# Design review: a minibinder for a Rickettsiaceae PIN domain protein

The surface that the binder covers on this target, a PIN domain-containing protein from Rickettsiaceae, is mostly helical, with a few loop residues alongside. Leucines and isoleucines give it a nonpolar patch, bordered by lysines, acidic residues and other polar side chains.

Target sequence: MQQKNKSLLKSEHILLDTSEVITLLKKETGYKLIEEIIANSSISSVNLSELVSVLVRTNIPMHEIDKIITDIVPTIIPFSKEIAIEAGKLTSFTKQYGLSLGDRACIATGMYHNMIIYTTDKIWAELKIKDANIKLIR

The starting design is a helical minibinder of 63 residues: MDEEFEKKIEASLKELEEIKDKLDSPEERESLELFINILEFQFRRLKKRGGDLREFYEYEFAQ

Modelled complex:
Amino acid sequence: MQQKNKSLLKSEHILLDTSEVITLLKKETGYKLIEEIIANSSISSVNLSELVSVLVRTNIPMHEIDKIITDIVPTIIPFSKEIAIEAGKLTSFTKQYGLSLGDRACIATGMYHNMIIYTTDKIWAELKIKDANIKLIR
Amino acid sequence: MDEEFEKKIEASLKELEEIKDKLDSPEERESLELFINILEFQFRRLKKRGGDLREFYEYEFAQ
């Protein structure tokens, strides 16, 4: 019973990519749903790097970026060798749709850890990638 | 006591909004708007989890 409950909790873990965090911070359409779920969500360390880059380019001071990482994005999943290989395998499946390394890293992370991948990109929801649980934020 | 700092934070955020609305540079307005949004989200999260509003106010506004 306890092991089954722990497994269910893992399968309910939510994975976001960089664009969802940015949607929240900019108050773009759909941000209120993201705000509700982000406290119990994760991002790939690759997507963290992308987020930091965006914040640096918009002149957010580094001490505030550190607070955003701590307060808004509570769980960061490392980009391991195993996940990197899975991200690489996605290349031929996704190349015609223009998915970046960060996009493939996010999807591979969700596949590897059996997470629910929330996206605002309809293309991701339509890719029908085996073992990827992708849901569209509307 | 927490009510005191909640009101101080709200007042400080309103002051930042007024400063933002008076900025001439679109880039500066966008940066300040993002900064305000970040502070608002941090504030709402802190209230929800029962966090230390005095510490937040002193760190962000009373320097």
């Amino acid at each position: 019973m306890q092991q089954k409950n722990k497994s269910l909790l893992k399968s309910e873990h939510i994975l976001l990519d960089t664009s969802e965090v940015i949607t929240l911070l900019k108050k773009e359409t759909g941000y209120k749903l993201i705000e509700e779920i982000i406290a119990n969500s994760s991002i790939s360390s690759v997507n963290l790097s992308e987020l930091v880059s965006v914040l640096v380019r918009t002149n957010i001071p580094m001490h505030e970026i550190d607070k955003i990482i701590t307060d808004i994005v509570p769980t960061i999943i490392p980009f391991s060798k195993e996940i990197a290989i899975e991200a690489g395998k996605l290349t031929s499946f996704t190349k015609q749709y223009g998915l970046s390394l960060g996009d493939r890293a996010c999807i591979a992370t969700g596949m590897y850890h059996n997470m629910i991948i929330y996206t605002t990109d309809k293309i991701w929801a339509e890719l029908k990638i085996k073992d990827a649980n992708i849901k569209l934020i509307r | 006591m927490d009510e005191e700092f909640e009101k101080k934070i709200e007042a400080s955020l309103k002051e930042l909004e007024e400063i933002k609305d008076k900025l001439d540079s679109p880039e500066e307005r966008e940066s300040l708007e993002l900064f305000i949004n970040i502070l608002e989200f941090q504030f709402r999260r802190l209230k929800k989890r029962g966090g230390d509003l005095r510490e937040f106010y002193e760190y962000e506004f009373a320097q």

All structures and binding effects described here are computed, and none of the binders has been made or assayed. Each variant introduces one or two substitutions into the working design, the best binder up to that point, and is compared with it. The starting design cannot be placed reliably on the target.

## The binder's third helix and the end of its second

Arg49→His changes a residue in the binder's second helix, whose contacts are unknown without a reliable starting complex. Predicted affinity is about the same. His49 finds no consistent partner on the target, which probably explains the lack of effect, and Arg49 stays.

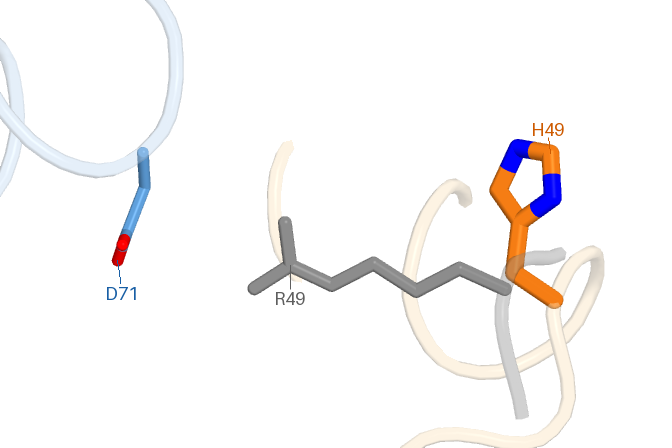
Arg49→His with target Asp71, showing the old side chain in gray, the new one in orange and the target residue in blue. Only one of the repeated predictions is pictured each time, with dashes for its possible hydrogen bonds; only those that persist from model to model count as bonds in the text.

Arg45→Gln in the second helix comes together with Glu60→Tyr in the third, again with no contacts assignable to the old residues. The pair is predicted to improve binding, and this variant becomes the working design. The binder now has a defined placement, with Gln45 grazing target Glu35 and Tyr60 resting against target Lys67. An aromatic ring can cover the nonpolar stem of a lysine, which may contribute, but the gain cannot be assigned to either substitution alone.

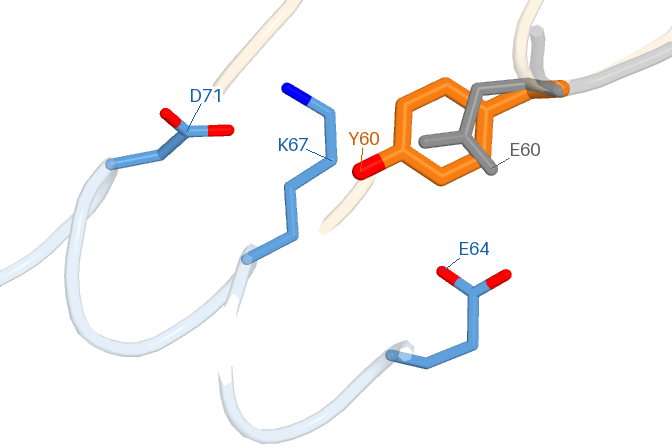
Glu60→Tyr with target Glu64, Lys67 and Asp71.

Tyr59→Phe removes the hydroxyl from a binder ring that also lies against target Lys67. The result is a better predicted binder, and Phe59 is carried forward. It keeps that contact and extends to target His63 and Glu64. A plain ring may settle more easily against these side chains because it has no hydroxyl needing water or a hydrogen-bond partner.

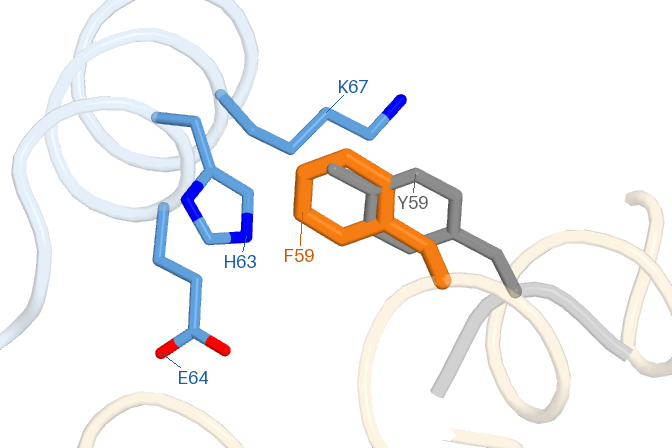
Tyr59→Phe with target His63, Glu64 and Lys67.

Gln45→Asn shortens a side chain that, in the current working design, hydrogen-bonds to target Glu35. Little change in binding is expected, so Gln45 remains. Asn45 has no lasting contact with the target, while binder Leu34 gains packing against target Thr58, and binder Gln42 against target Asp71. Either the hydrogen bond is worth little or these gains offset its loss.

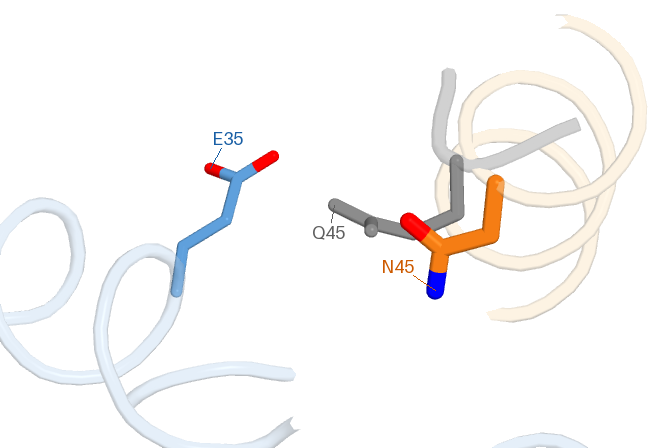
Gln45→Asn with target Glu35.

Lys48→Arg exchanges one positive residue for another where the lysine has no regular contact with the target. Predicted affinity holds roughly level, and the substitution is not kept. Arg48 does form a salt bridge with target Glu36. Ion pairs at the edge of an interface compete with water, which may be why this one brings no evident benefit.

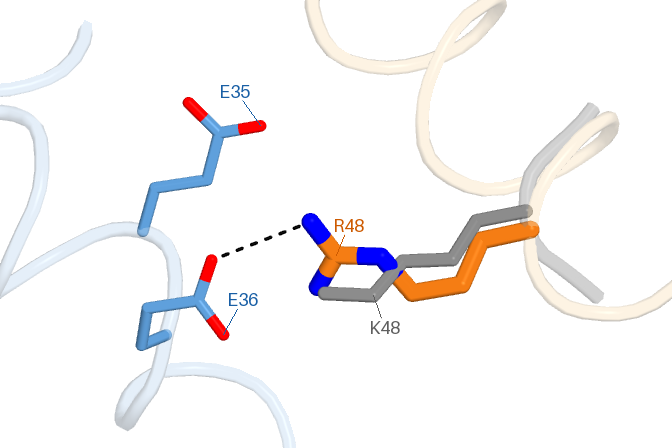
Lys48→Arg with target Glu35 and Glu36.

## The nonpolar patch and its borders

Ile38→Val trims a carbon from a binder residue that sits against target Leu25 and Ile68. This is predicted to impair binding, and the isoleucine stays. Val38 retains those partners and also touches target Ile72, while binder Leu34 picks up target Thr58. The contacts alone do not explain the decline, though the smaller side chain may fill the space less completely.

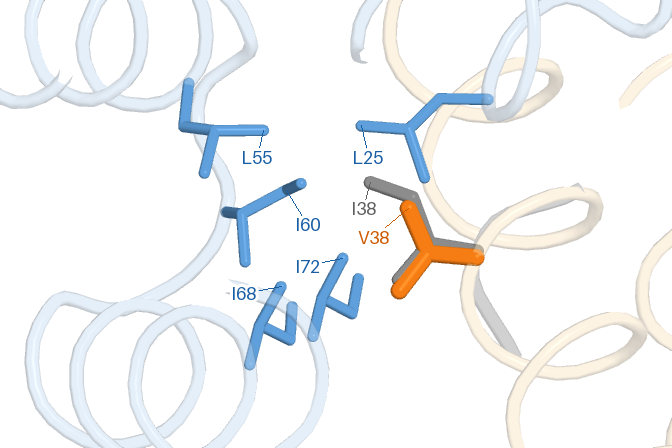
Binder Ile38→Val with target Leu25, Leu55, Ile60, Ile68 and Ile72.

Phe41→Met and Arg44→Gln alter neighboring turns of the second helix. Binder Phe41 lies against target Leu24, Glu35, Ile38 and Ile72, while binder Arg44 forms a salt bridge with target Glu35 and sits near the like charge of target Lys27. Predicted affinity is far lower, and neither substitution is kept. The variant no longer has a dependable position on the target. Losing the broad, rigid ring, the salt bridge or both could be responsible.

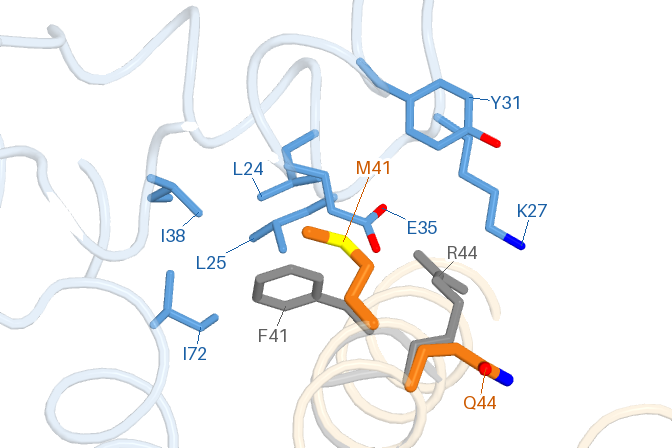
Phe41→Met and Arg44→Gln, overlaid on the earlier design's pose, with target Leu24, Lys27, Glu35, Ile38 and Ile72 among the residues drawn.

Phe35→Val shrinks a binder residue that touches target Ile60, and the accompanying Arg44→Glu reverses the charge facing target Glu35. Together they are expected to hurt binding severely, and both are dropped. Here too the complex cannot be modelled with confidence. Repulsion between the glutamates is a plausible cause, as is reduced packing by valine, and this variant does not separate them.

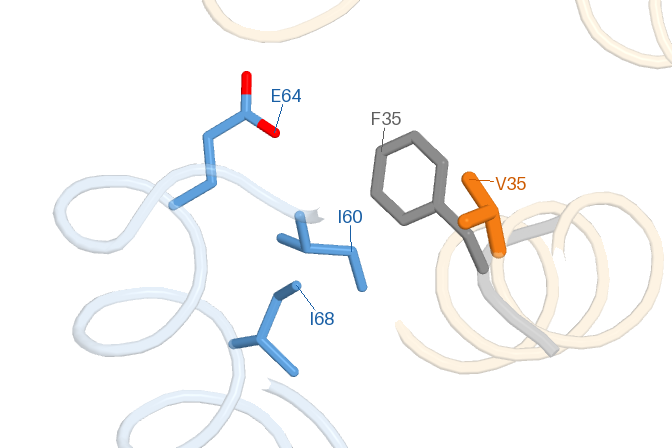
Phe35→Val with target Ile60, Glu64 and Ile68.

Ile38→Met gives the binder a longer, unbranched side chain where the isoleucine meets target Leu25 and Ile68. The variant is a poorer predicted binder and is set aside. Met38 keeps those contacts and also reaches target Leu55, Ile60 and Ile72. However, binder Gln42 trades its hydrogen bond to target Asp71 for simple packing, and binder Phe59 loses target Glu64. Methionine's length and flexibility may unsettle its neighbors. With valine also unfavorable, the position seems to prefer the particular shape of isoleucine.

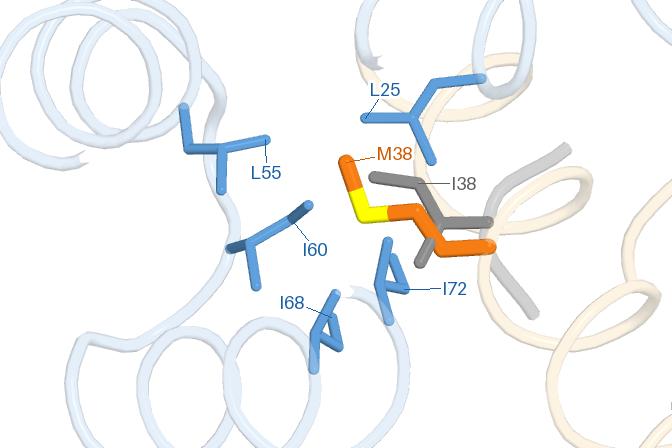
Binder Ile38→Met with target Leu25, Leu55, Ile60, Ile68 and Ile72.

Phe35→His replaces the binder ring touching target Ile60 with a smaller, polar one. It is expected to help binding and joins the working design. His35 still meets target Ile60, adds target Pro61 and hydrogen-bonds to target Glu64. Elsewhere, binder Ser31 gains a hydrogen bond to the backbone of target Thr58, binder Leu34 packs against that threonine, and binder Gln42 reaches target Ile68. Histidine probably suits this border because it offers a flat face to the nonpolar residues and a hydrogen-bond donor to the acid.

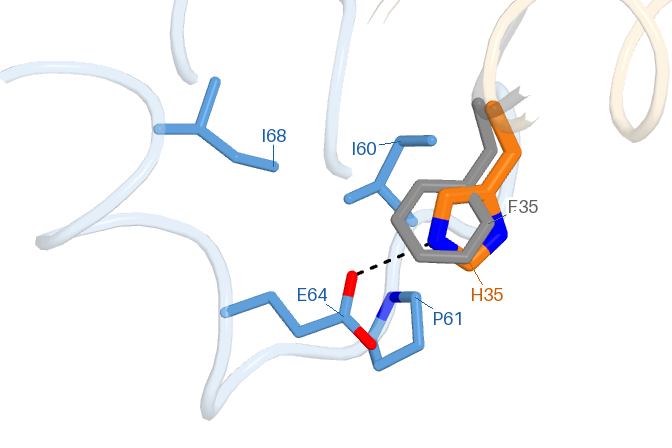
Phe35→His with target Ile60, Pro61, Glu64 and Ile68.

Gln42→Ile puts a nonpolar residue where the glutamine touches target Ile68 and Asp71 and hydrogen-bonds to the latter. Predicted affinity is higher, and Ile42 is adopted. It gives up the hydrogen bond but keeps both partners and adds target Ile72. Binder Phe41 gains contact with target Ile38, and binder Tyr60 now meets target Ile68 and hydrogen-bonds to target Asp71. Packing is lost between binder Ser31 and target Thr58, and between binder Phe59 and target His63. The likely benefit is fuller coverage of the nonpolar patch, with tyrosine taking over as the aspartate's partner.

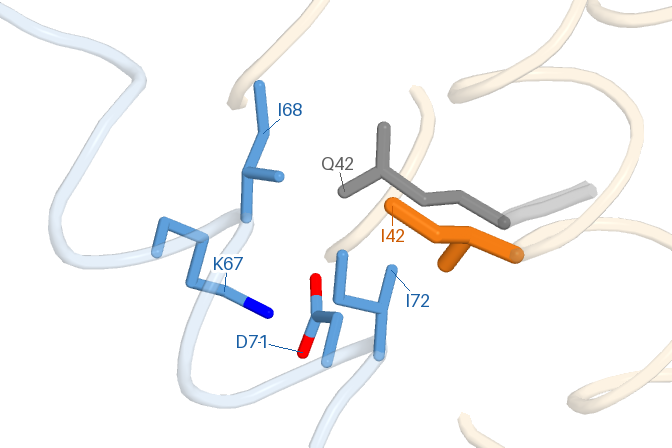
Gln42→Ile with target Lys67, Ile68, Asp71 and Ile72.

## The polar rim

Arg44→Lys preserves the binder's positive charge where the arginine pairs with target Glu35 and lies close to target Lys27. Predicted binding is essentially unchanged, and Arg44 is retained. Lys44 keeps the salt bridge and also packs against the glutamate. Either positive side chain appears adequate, which fits a role for charge in the earlier paired substitutions at this position without proving one.

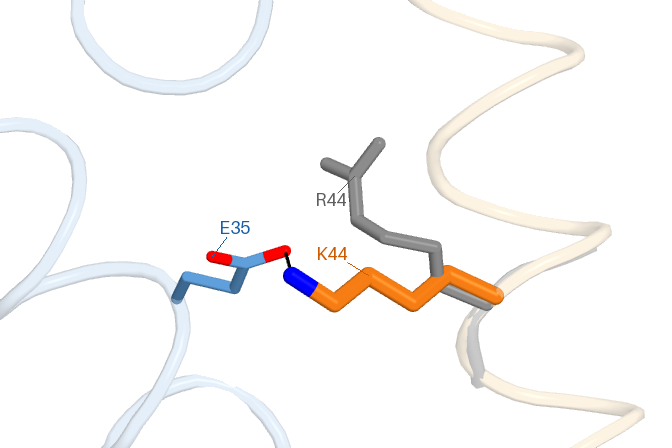
Arg44→Lys with target Glu35.

Asn37→Tyr is combined with Lys48→Arg. Binder Asn37 hydrogen-bonds to the backbone of target Leu25 and leans on target Lys27, whereas binder Lys48 has no persistent partner. The combination is a much poorer predicted binder and is not kept. Tyr37 touches both of the asparagine's partners and hydrogen-bonds to target Glu35, but the backbone bond disappears, as does the salt bridge from binder Glu40 to target Lys27. Arg48 makes no stable contact and was about neutral alone in an earlier working design. The likelier cause is therefore the bulky tyrosine disturbing this polar network.

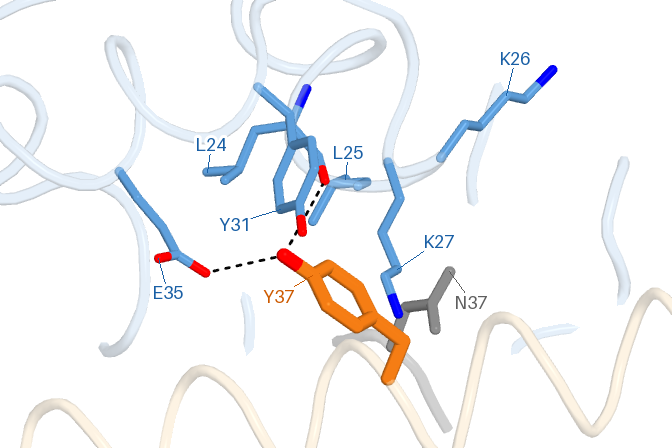
Asn37→Tyr with target Leu24, Leu25, Lys26, Lys27, Tyr31 and Glu35.

Tyr60→Arg replaces the third-helix ring that lies across target Glu64, Lys67 and Ile68 and hydrogen-bonds to target Asp71. It is predicted to impair binding greatly, so Tyr60 stays. Arg60 forms a salt bridge with the aspartate but loses the ring's packing. Although binder Ser31 regains packing against target Thr58, binder His35, Ile38 and Ile42 lose target Pro61, Ile60 and Ile68, respectively. The tyrosine seems to help seat the second helix as well, a role the ion pair apparently cannot fill.

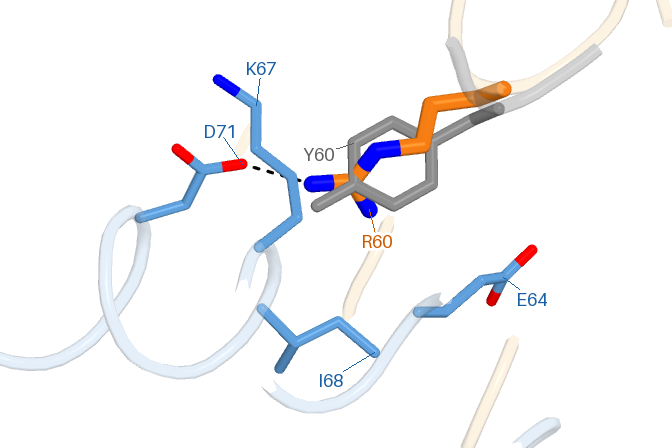
Tyr60→Arg with target Glu64, Lys67, Ile68 and Asp71.

Gln45→Tyr enlarges a binder residue that by now only brushes target Glu35 and Ala39. Predicted affinity is lower, and the glutamine remains. Tyr45 rests against target Ala39, a contact that does not account for the decline. Since asparagine is tolerated here, this edge may accommodate a modest polar side chain more readily than a large ring.

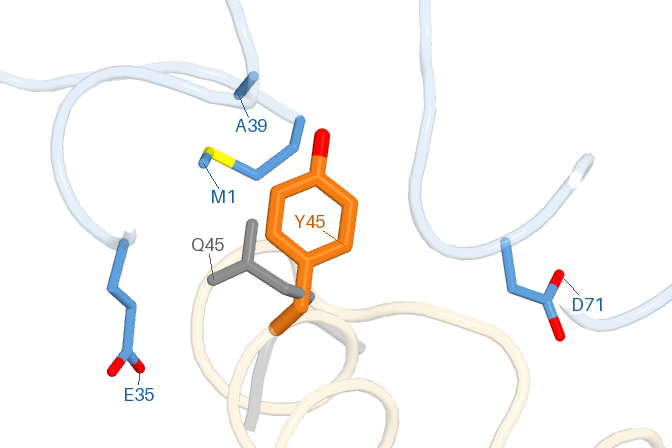
Gln45→Tyr with target Met1, Glu35, Ala39 and Asp71.

Lys14→Asp changes a first-helix residue with no sustained target contact, while Ser31→Arg replaces the serine that hydrogen-bonds to the backbone of target Thr58. The pair is expected to hurt binding and is not adopted. Arg31 touches the threonine without that hydrogen bond. Binder Glu30 gains a salt bridge with target Lys26 and binder Phe59 regains target His63, but binder Ile38 loses target Ile60. The loss of serine's close fit may be the cause, although an effect of the charge reversal at binder position 14 cannot be excluded.

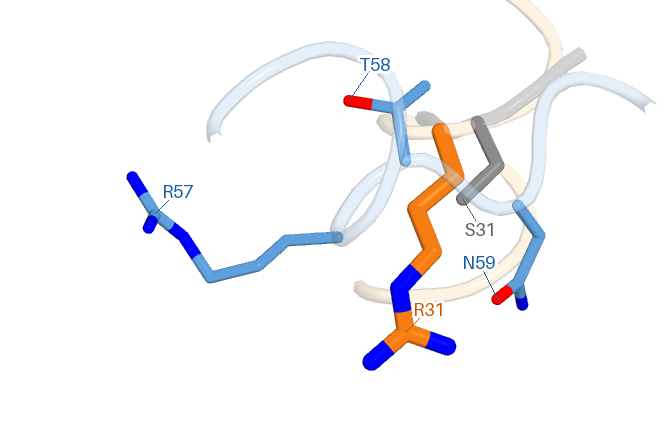
Ser31→Arg with target Arg57, Thr58 and Asn59.

## The interface as a whole

The best design overall carries Phe35→His, Gln42→Ile, Arg45→Gln, Tyr59→Phe and Glu60→Tyr. It is a far better predicted binder than the starting design, and its interface is modelled with confidence.

Final sequence: MDEEFEKKIEASLKELEEIKDKLDSPEERESLELHINILEFIFRQLKKRGGDLREFYEFYFAQ

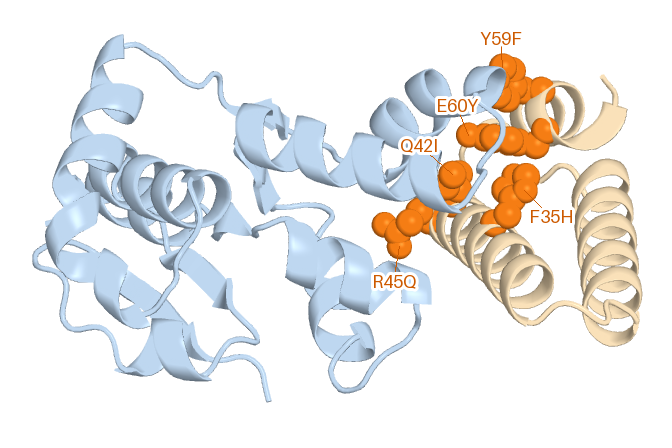
The final complex, with the target in pale blue, the binder in pale orange and the side chains that differ from the start as orange spheres.

The predictions favor a helix that covers target Leu24, Leu25, Ile60, Ile68 and Ile72 with well-fitted nonpolar side chains, here binder Leu34, Ile38, Phe41 and Ile42. At the border, binder position 35 does best with histidine, a ring that can also hydrogen-bond to target Glu64. On the third helix, the preference is for phenylalanine at 59 and tyrosine at 60, both lying along target Glu64 and Lys67, with the tyrosine bonding to target Asp71.

Around the rim, the favored design keeps small polar residues at binder positions 31 and 37, where they bond to the target backbone. It also pairs binder Glu40 with target Lys27, and a positive residue at binder position 44, either arginine or lysine, with target Glu35. The evidence for binder positions 31, 37 and 41 comes from paired substitutions, and that for 34 and 40 from modelled contacts alone.

The predictions argue against shortening or lengthening binder Ile38, placing a bulky ring at binder position 37 or 45, and exchanging binder Tyr60 for arginine. Removing the positive charge at binder position 44 also looks risky. An added salt bridge does not by itself raise predicted affinity on this surface, where the modelled gains accompany close packing and hydrogen bonds that preserve it.